# Shaping a nanobody against a PemK-like protein

The target was a PemK-like protein from Trueperella.

Target sequence: MGAILDFLLDVFFTDDVVEGLFQRFRRAKPAKGPKKIGAYDDGAGSLITGQIVEARLKGHGKTKALVLDPHAVSLVALTDHPGPGAFELASLAATKVGRLYALPSVVYKASDSMCKPIRGQKRLPKADFERVVELIPN

Starting nanobody, numbered sequentially along the chain: QVQLVEYGGGSVQAGGYLRLSCVASGSIFLKLNMGWYRQAPGKERELVASINVLFEREYADSVKGRFTISRDNAKNTVYLQMNSLKPEDTAVYYCAASPFRDPDLLYWGQGTQVTVSS

The predicted pose of the binder on its target:
Amino acid sequence: MGAILDFLLDVFFTDDVVEGLFQRFRRAKPAKGPKKIGAYDDGAGSLITGQIVEARLKGHGKTKALVLDPHAVSLVALTDHPGPGAFELASLAATKVGRLYALPSVVYKASDSMCKPIRGQKRLPKADFERVVELIPN
Amino acid sequence: QVQLVEYGGGSVQAGGYLRLSCVASGSIFLKLNMGWYRQAPGKERELVASINVLFEREYADSVKGRFTISRDNAKNTVYLQMNSLKPEDTAVYYCAASPFRDPDLLYWGQGTQVTVSS
Repeated sequence: MGAILDFLLDVFFTDDVVEGLFQRFRRAKPAKGPKKIGAYDDGAGSLITGQIVEARLKGHGKTKALVLDPHAVSLVALTDHPGPGAFELASLAATKVGRLYALPSVVYKASDSMCKPIRGQKRLPKADFERVVELIPN
Repeated sequence: QVQLVEYGGGSVQAGGYLRLSCVASGSIFLKLNMGWYRQAPGKERELVASINVLFEREYADSVKGRFTISRDNAKNTVYLQMNSLKPEDTAVYYCAASPFRDPDLLYWGQGTQVTVSS
């Protein structure tokens, strides 16, 4: 019975540690199935969910954006100005991109060539990502 | 309110592969958590794989490393790539959807038969 899993639970049984390990297992295992994959790097053009990119978007020009769907290249624009319809992403304040606000009223479609990942910038935390998705109009 | 239609089932020899797809309609797909379940004769329906709105994936232990779930939100479609199929994978496979804010509400497809012969 999963000796490695039993060991991790014995050593790291706090809720935070167990949840972090659970997330790593979920992300690490499924994506590496039968696909003998192109490396996901800065030259490969692959995006990931919750990544922050620089993109050219209609009506915004060159701006930062949040990746909702890396396959379809669906994006939500980000702005550094508060305002009507702007939702603050407070978790970003201490990061490379700084304080940003999501504009979830429009989901943009783009292509990999329109997007440039921001090197060193962490993905948006899950809780903030889910709040952005909730605010997208039905 | 969500309609789900499965495609890609069939018969295959052990060691073979199949790709299932499920097309959803009737709700905004990018807000749906999607999954594949299966039910073999005389057994309970069990989760095979799931993929949520963040593209986080879960798999039953029996299929890890062999099956891969993916989604294409532009096509309102979820896929199950099934490799290295075994006779014990024989079942009716069902697509399932749940709004990410209402996990108790599940929508089901009609199911598609997968048969793996020795």

All structures and binding effects described here were computed, and none was measured.

## Design 1

L30P+F55Y+Y59A was predicted to be strongly damaging relative to the starting nanobody, which remained the reference. Phe55 in CDR2 had rested against target Thr49, Asp69 and Pro70, while Leu30 in CDR1 grazed the target and Tyr59 in CDR2 made no lasting contact. The mutant could not be placed reliably. Proline may have distorted CDR1, or the added hydroxyl at position 55 may have fitted poorly.

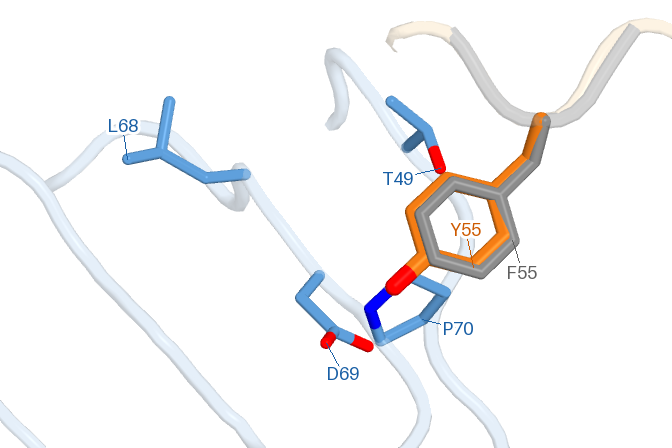
F55Y near target Thr49, Asp69 and Pro70, with the old side chain gray, the new one orange and target residues blue. The close-ups each come from a single predicted structure, whose polar contacts are dashed; the description keeps to bonds found in a majority of the models.

## Design 2

Predicted affinity increased with I28N+R57T+Y59R, which became the reference. In CDR1, Ile28 had only brushed the target's C-terminus. In a shifted pose, Asn28 hydrogen-bonded to the backbone of target Pro137 and packed against Asn138. Neither CDR2 position held a contact before or after, so the new amide was the likeliest contributor, although it was not tested alone.

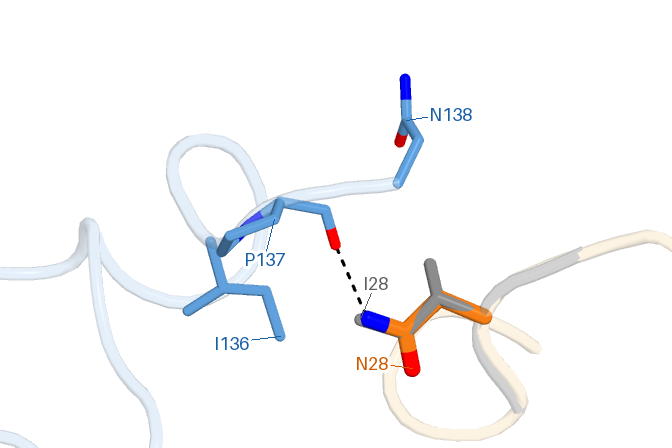
I28N beside target Ile136, Pro137 and Asn138.

## Design 3

With K31S+F100H+R101H, computed binding went down sharply. Binder Lys31 had hydrogen-bonded to target Asn138 and the backbone of Glu134 and Ile136. In CDR3, Phe100 had covered target Glu130, Val133 and Glu134, and Arg101 had formed a salt bridge with that last glutamate. No dependable pose emerged. Serine was probably too short to replace lysine's bonds, though the histidines may also have mattered.

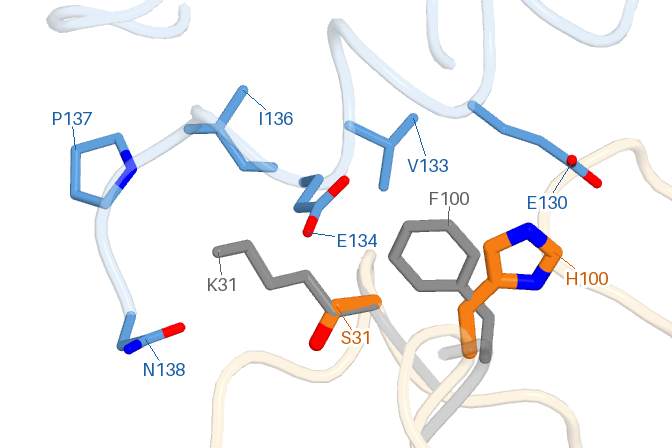
K31S and F100H with target Glu130, Val133, Glu134, Ile136 and Asn138.

## Design 4

F55W+F100N+D104E+L106F scored far below the reference. Binder Phe55 had lain against target Asp69, Pro70 and His71, whereas the bulkier tryptophan met Thr49 and His71 in a shifted pose. In CDR3, Asn100 traded helix packing for a hydrogen bond to target Glu134, Arg101 lost its salt bridge, and positions 104 and 106 made little or no contact. Poorer packing at both former phenylalanines was a plausible cause.

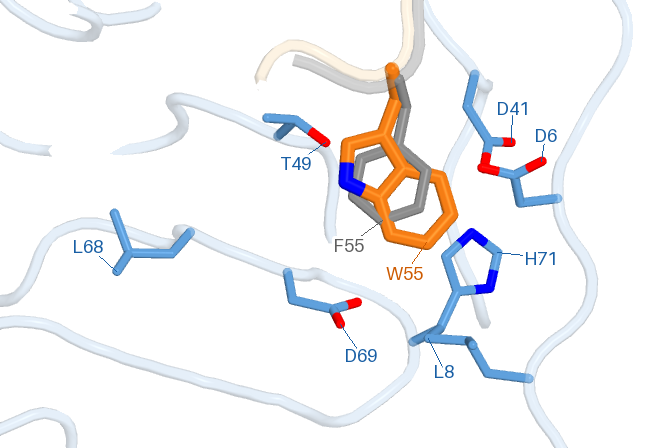
F55W among target Thr49, Leu68, Asp69 and His71.

## Design 5

L54I+F55L+P103G+D104F was predicted to be highly deleterious. Leu54 in CDR2 had nestled against target Lys126, Phe129 and Glu130, while CDR3 positions 103 and 104 were peripheral. The mutant's placement was uncertain, but moving the side-chain branch at 54 and removing the ring at 55 may have spoiled the fit, even though both stayed hydrophobic.

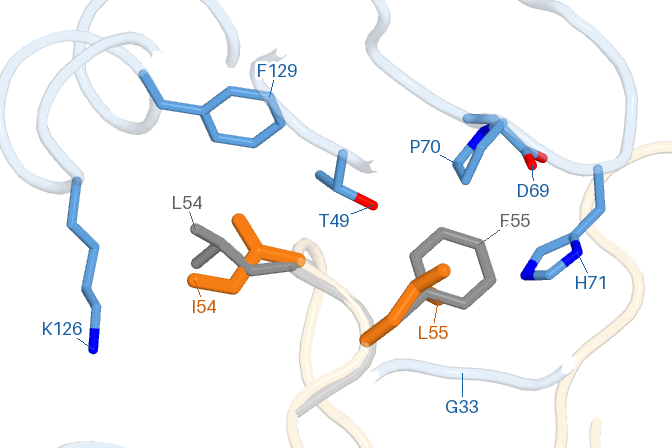
F55L and L54I with target Asp69, Pro70, His71, Lys126 and Phe129.

## Design 6

Predicted affinity decreased greatly with N52V+F55Q+T57A. Of these CDR2 residues, only Phe55 had consistently touched the target, and the mutant yielded no trustworthy pose. Flexible, polar glutamine was probably a poor substitute for a flat ring against target Pro70 and His71.

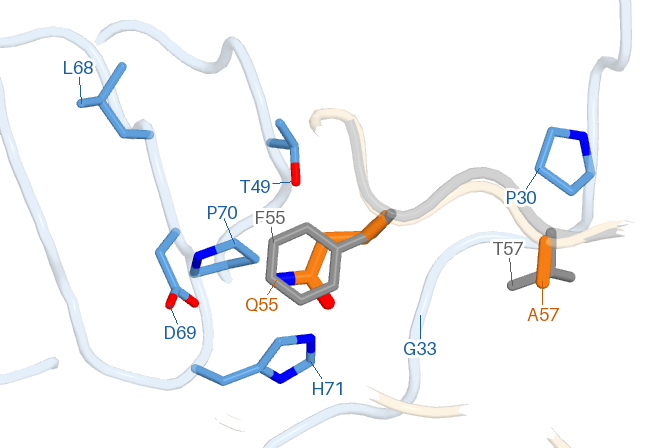
F55Q and T57A with target Thr49, Asp69, Pro70 and His71.

## Design 7

F55G+T57R+S98K+F100I scored below the reference. The nanobody adopted a different pose, with Lys98 in CDR3 against target Phe7 and Arg57 in CDR2 skimming the region around target Ile37. Binder Ile100 kept the helix contacts of Phe100, but Gly55 had no side chain to pack. The new contacts apparently did not make up for that loss.

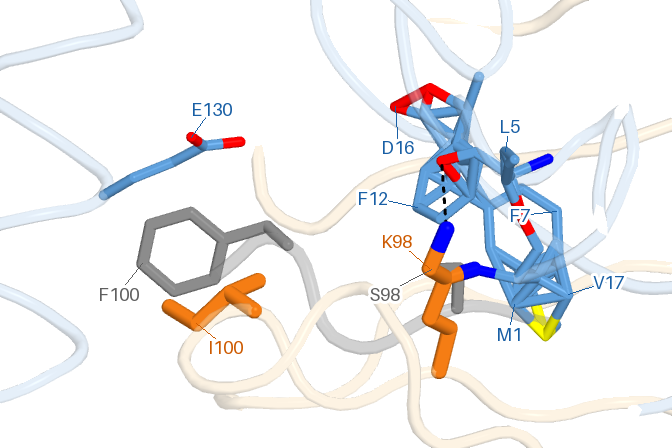
F100I and S98K with target Phe7, Phe12 and Glu130.

## Design 8

Computed binding went down steeply for L54Y+R59D+R101T+P103W. Binder Tyr54 kept target Lys126 and Phe129, lost Glu130, and reached Thr49, Arg123 and the backbone of Leu124 as the pose shifted. Binder Thr101 still touched target Glu134, without a salt bridge, while the binder's Asp59 and Trp103 had no stable partners. These mixed gains and losses did not clearly explain the drop.

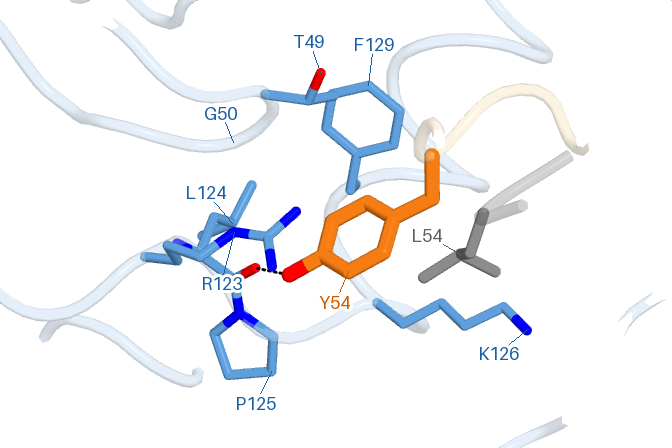
L54Y among target Thr49, Arg123, Leu124, Lys126 and Phe129.

## Design 9

L54Q+E56L+P103Y was predicted to be severely damaging. Glu56 in CDR2 had formed a salt bridge with target Lys126, which uncharged leucine could not keep. Binder Gln54 met target Thr49 and Phe129 but left Lys126 and Glu130, and binder Tyr103 found no partner. Losing both holds on Lys126 probably hurt the shifted complex.

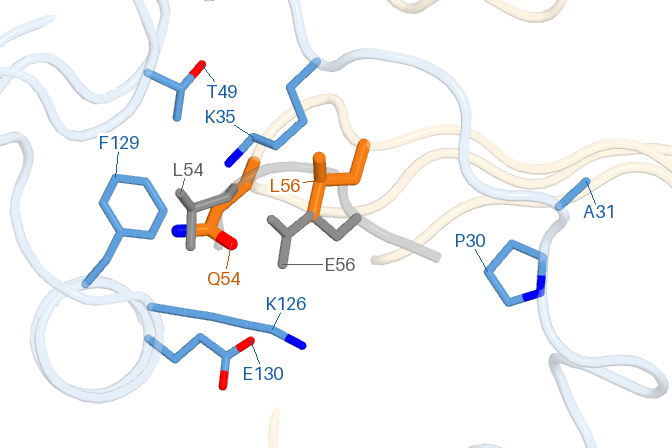
L54Q and E56L with target Thr49, Lys126, Phe129 and Glu130.

## Design 10

Predicted affinity decreased with S50I+E58D+F100A+P103Y. In CDR3, the small Ala100 lost the target helix and Tyr103 made only glancing contacts. The nanobody sat differently, with CDR2 Ile50 against target Phe13 and CDR2 Asp58 hydrogen-bonded to the backbone of target Phe25. As in design 7, contacts gained elsewhere seemed not to compensate.

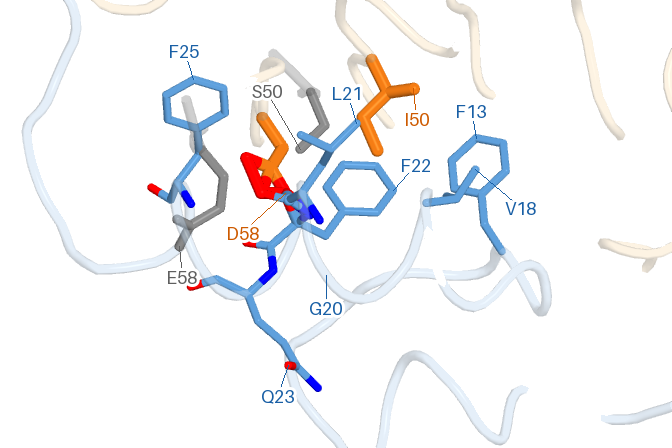
E58D and S50I with target Phe13 and Phe25.

## Design 11

F100V+R101S was predicted to be beneficial and was carried forward in the new reference. As the pose shifted, binder Val100 kept target Glu130 and Glu134 but released Val133, and binder Ser101 only grazed Glu134. Reduced contact did not explain the gain, but the result showed that the predictions required neither the ring at 100 nor the salt bridge at 101.

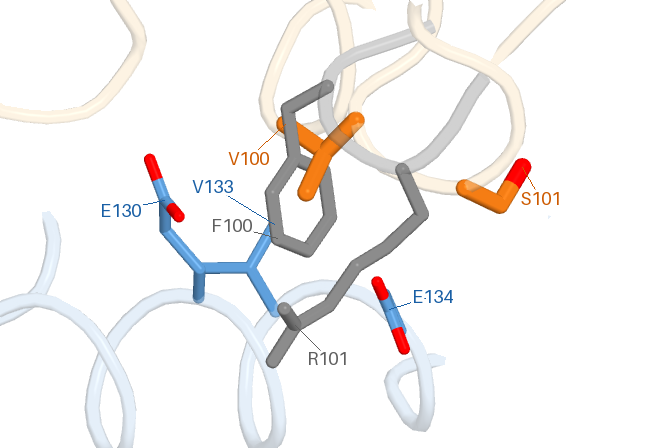
F100V and R101S beside target Glu130, Val133 and Glu134.

## Design 12

L30F+S50R+N52D+L106F scored far below the new reference. Binder Phe30 added target Val133 to leucine's contact with Ile136, and binder Asp52 gained a salt bridge with target Lys126. The binder's Arg50 and Phe106 stayed unengaged. These favorable-looking contacts came in a different pose and left the decline unexplained.

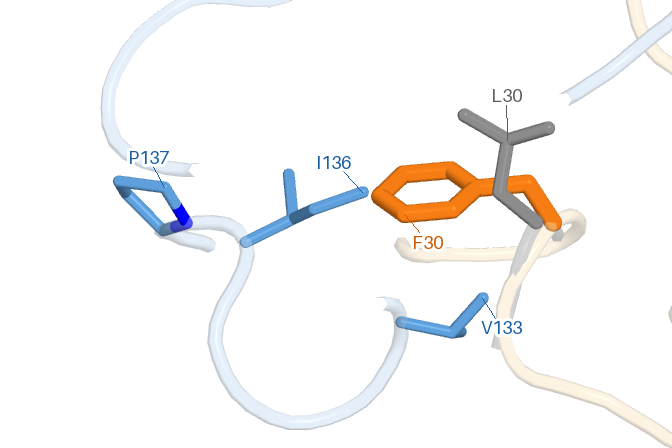
L30F near target Val133, Ile136 and Pro137.

## Design 13

Computed binding went up with L30I+R59Y+P99R+D102E, making it the reference. Binder Leu30 had leaned on target Ile136, whereas Ile30 packed against Leu68 in a shifted pose. Isoleucine's shape may have suited this hydrophobic strand residue. The CDR2 and CDR3 mutations made no persistent contacts, though indirect effects remained possible.

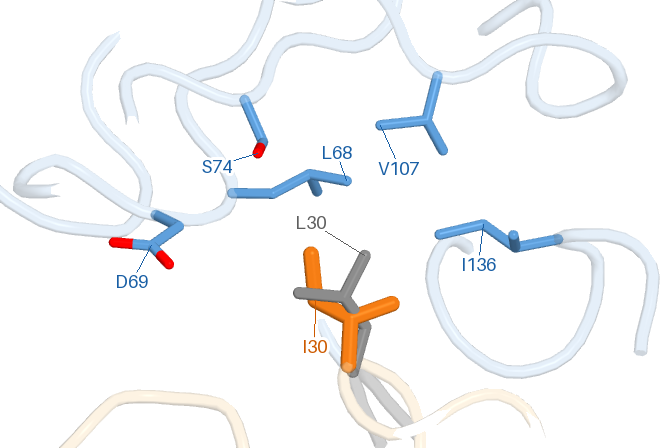
L30I with target Leu68, Asp69 and Ile136.

## Design 14

N28I+R99N+S101R+L106R was predicted to be strongly deleterious. Binder Ile28 could not keep asparagine's hydrogen bond to the backbone of target Pro137. In CDR3, Arg101 regained its salt bridge with target Glu134, while positions 99 and 106 stayed out of contact. Together with design 2, this suggested that the bond at 28 mattered more than the charge pair at 101.

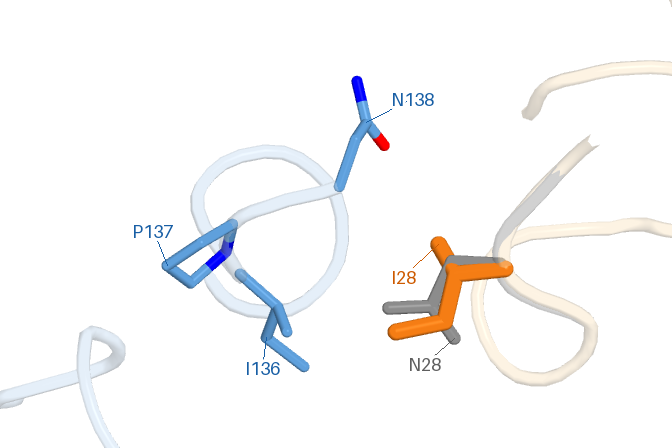
N28I beside target Ile136, Pro137 and Asn138.

## Design 15

D104E+L106R was predicted to be roughly neutral, and the reference was kept. The pose shifted, but neither CDR3 position engaged the target before or after, which probably explained why even an added charge was tolerated.

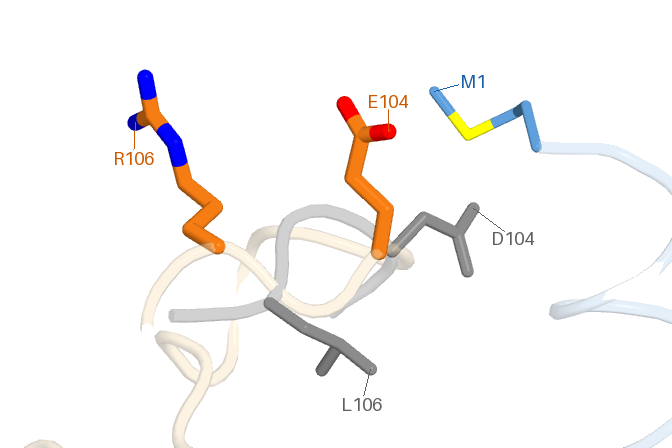
D104E and L106R with target Met1.

## Design 16

Predicted affinity decreased sharply with N28T+I30L+L54I+E56Q. All four binder residues had been in contact: Asn28 with target Pro137 and Asn138, Ile30 with Leu68, Leu54 with Lys126 and Phe129, and Glu56 with Lys126. The mutant had no reliable pose. The mutations looked conservative, but altered shapes and a lost charge may together have loosened both CDR1 and CDR2.

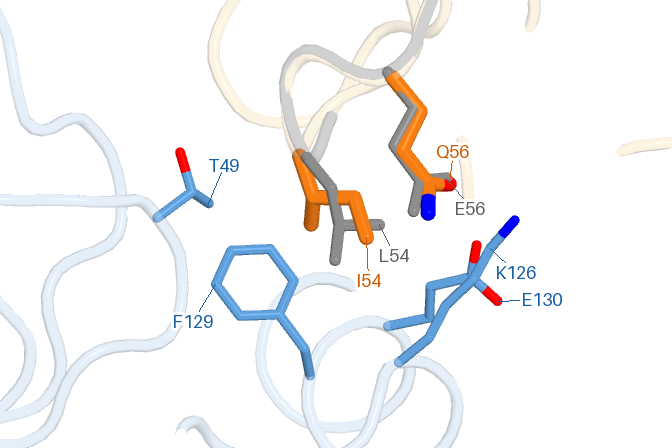
L54I and E56Q with target Thr49, Lys126, Phe129 and Glu130.

## What the predictions favored

Design 13 was the best overall and scored far above the start, with a confidently modelled interface. It carried I28N+L30I+R57T+P99R+F100V+R101S+D102E, with position 59 back to tyrosine.

Final sequence: QVQLVEYGGGSVQAGGYLRLSCVASGSNFIKLNMGWYRQAPGKERELVASINVLFETEYADSVKGRFTISRDNAKNTVYLQMNSLKPEDTAVYYCAASRVSEPDLLYWGQGTQVTVSS

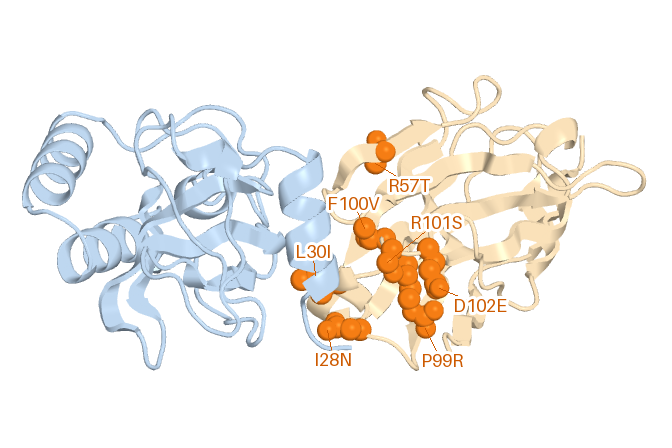
The whole final complex, with the target pale blue, the binder pale orange and side chains that differ from the start as orange spheres.

Mutations always came in groups, so the preferences at individual positions were inferred. In CDR1, the predictions favored hydrogen-bond donors, Asn28 and Lys31, against the target's C-terminal backbone, and aliphatic Ile30 against target Leu68.

In CDR2, they favored hydrophobic Val53 and Leu54 against target Phe129, the Phe55 ring over target Asp69 to His71, and acidic Glu56 beside target Lys126. Framework Asn73 added a hydrogen bond to target Asp69. In CDR3, compact Val100 and Ser101 sufficed against the target helix bearing Glu130 and Glu134.

The predictions disfavored every design that replaced binder Lys31, Leu54, Phe55 or Glu56, even with a similar residue, and every design that gave up Asn28. They also weighed against trading this pose for another, even when the alternative offered new packing or an extra salt bridge.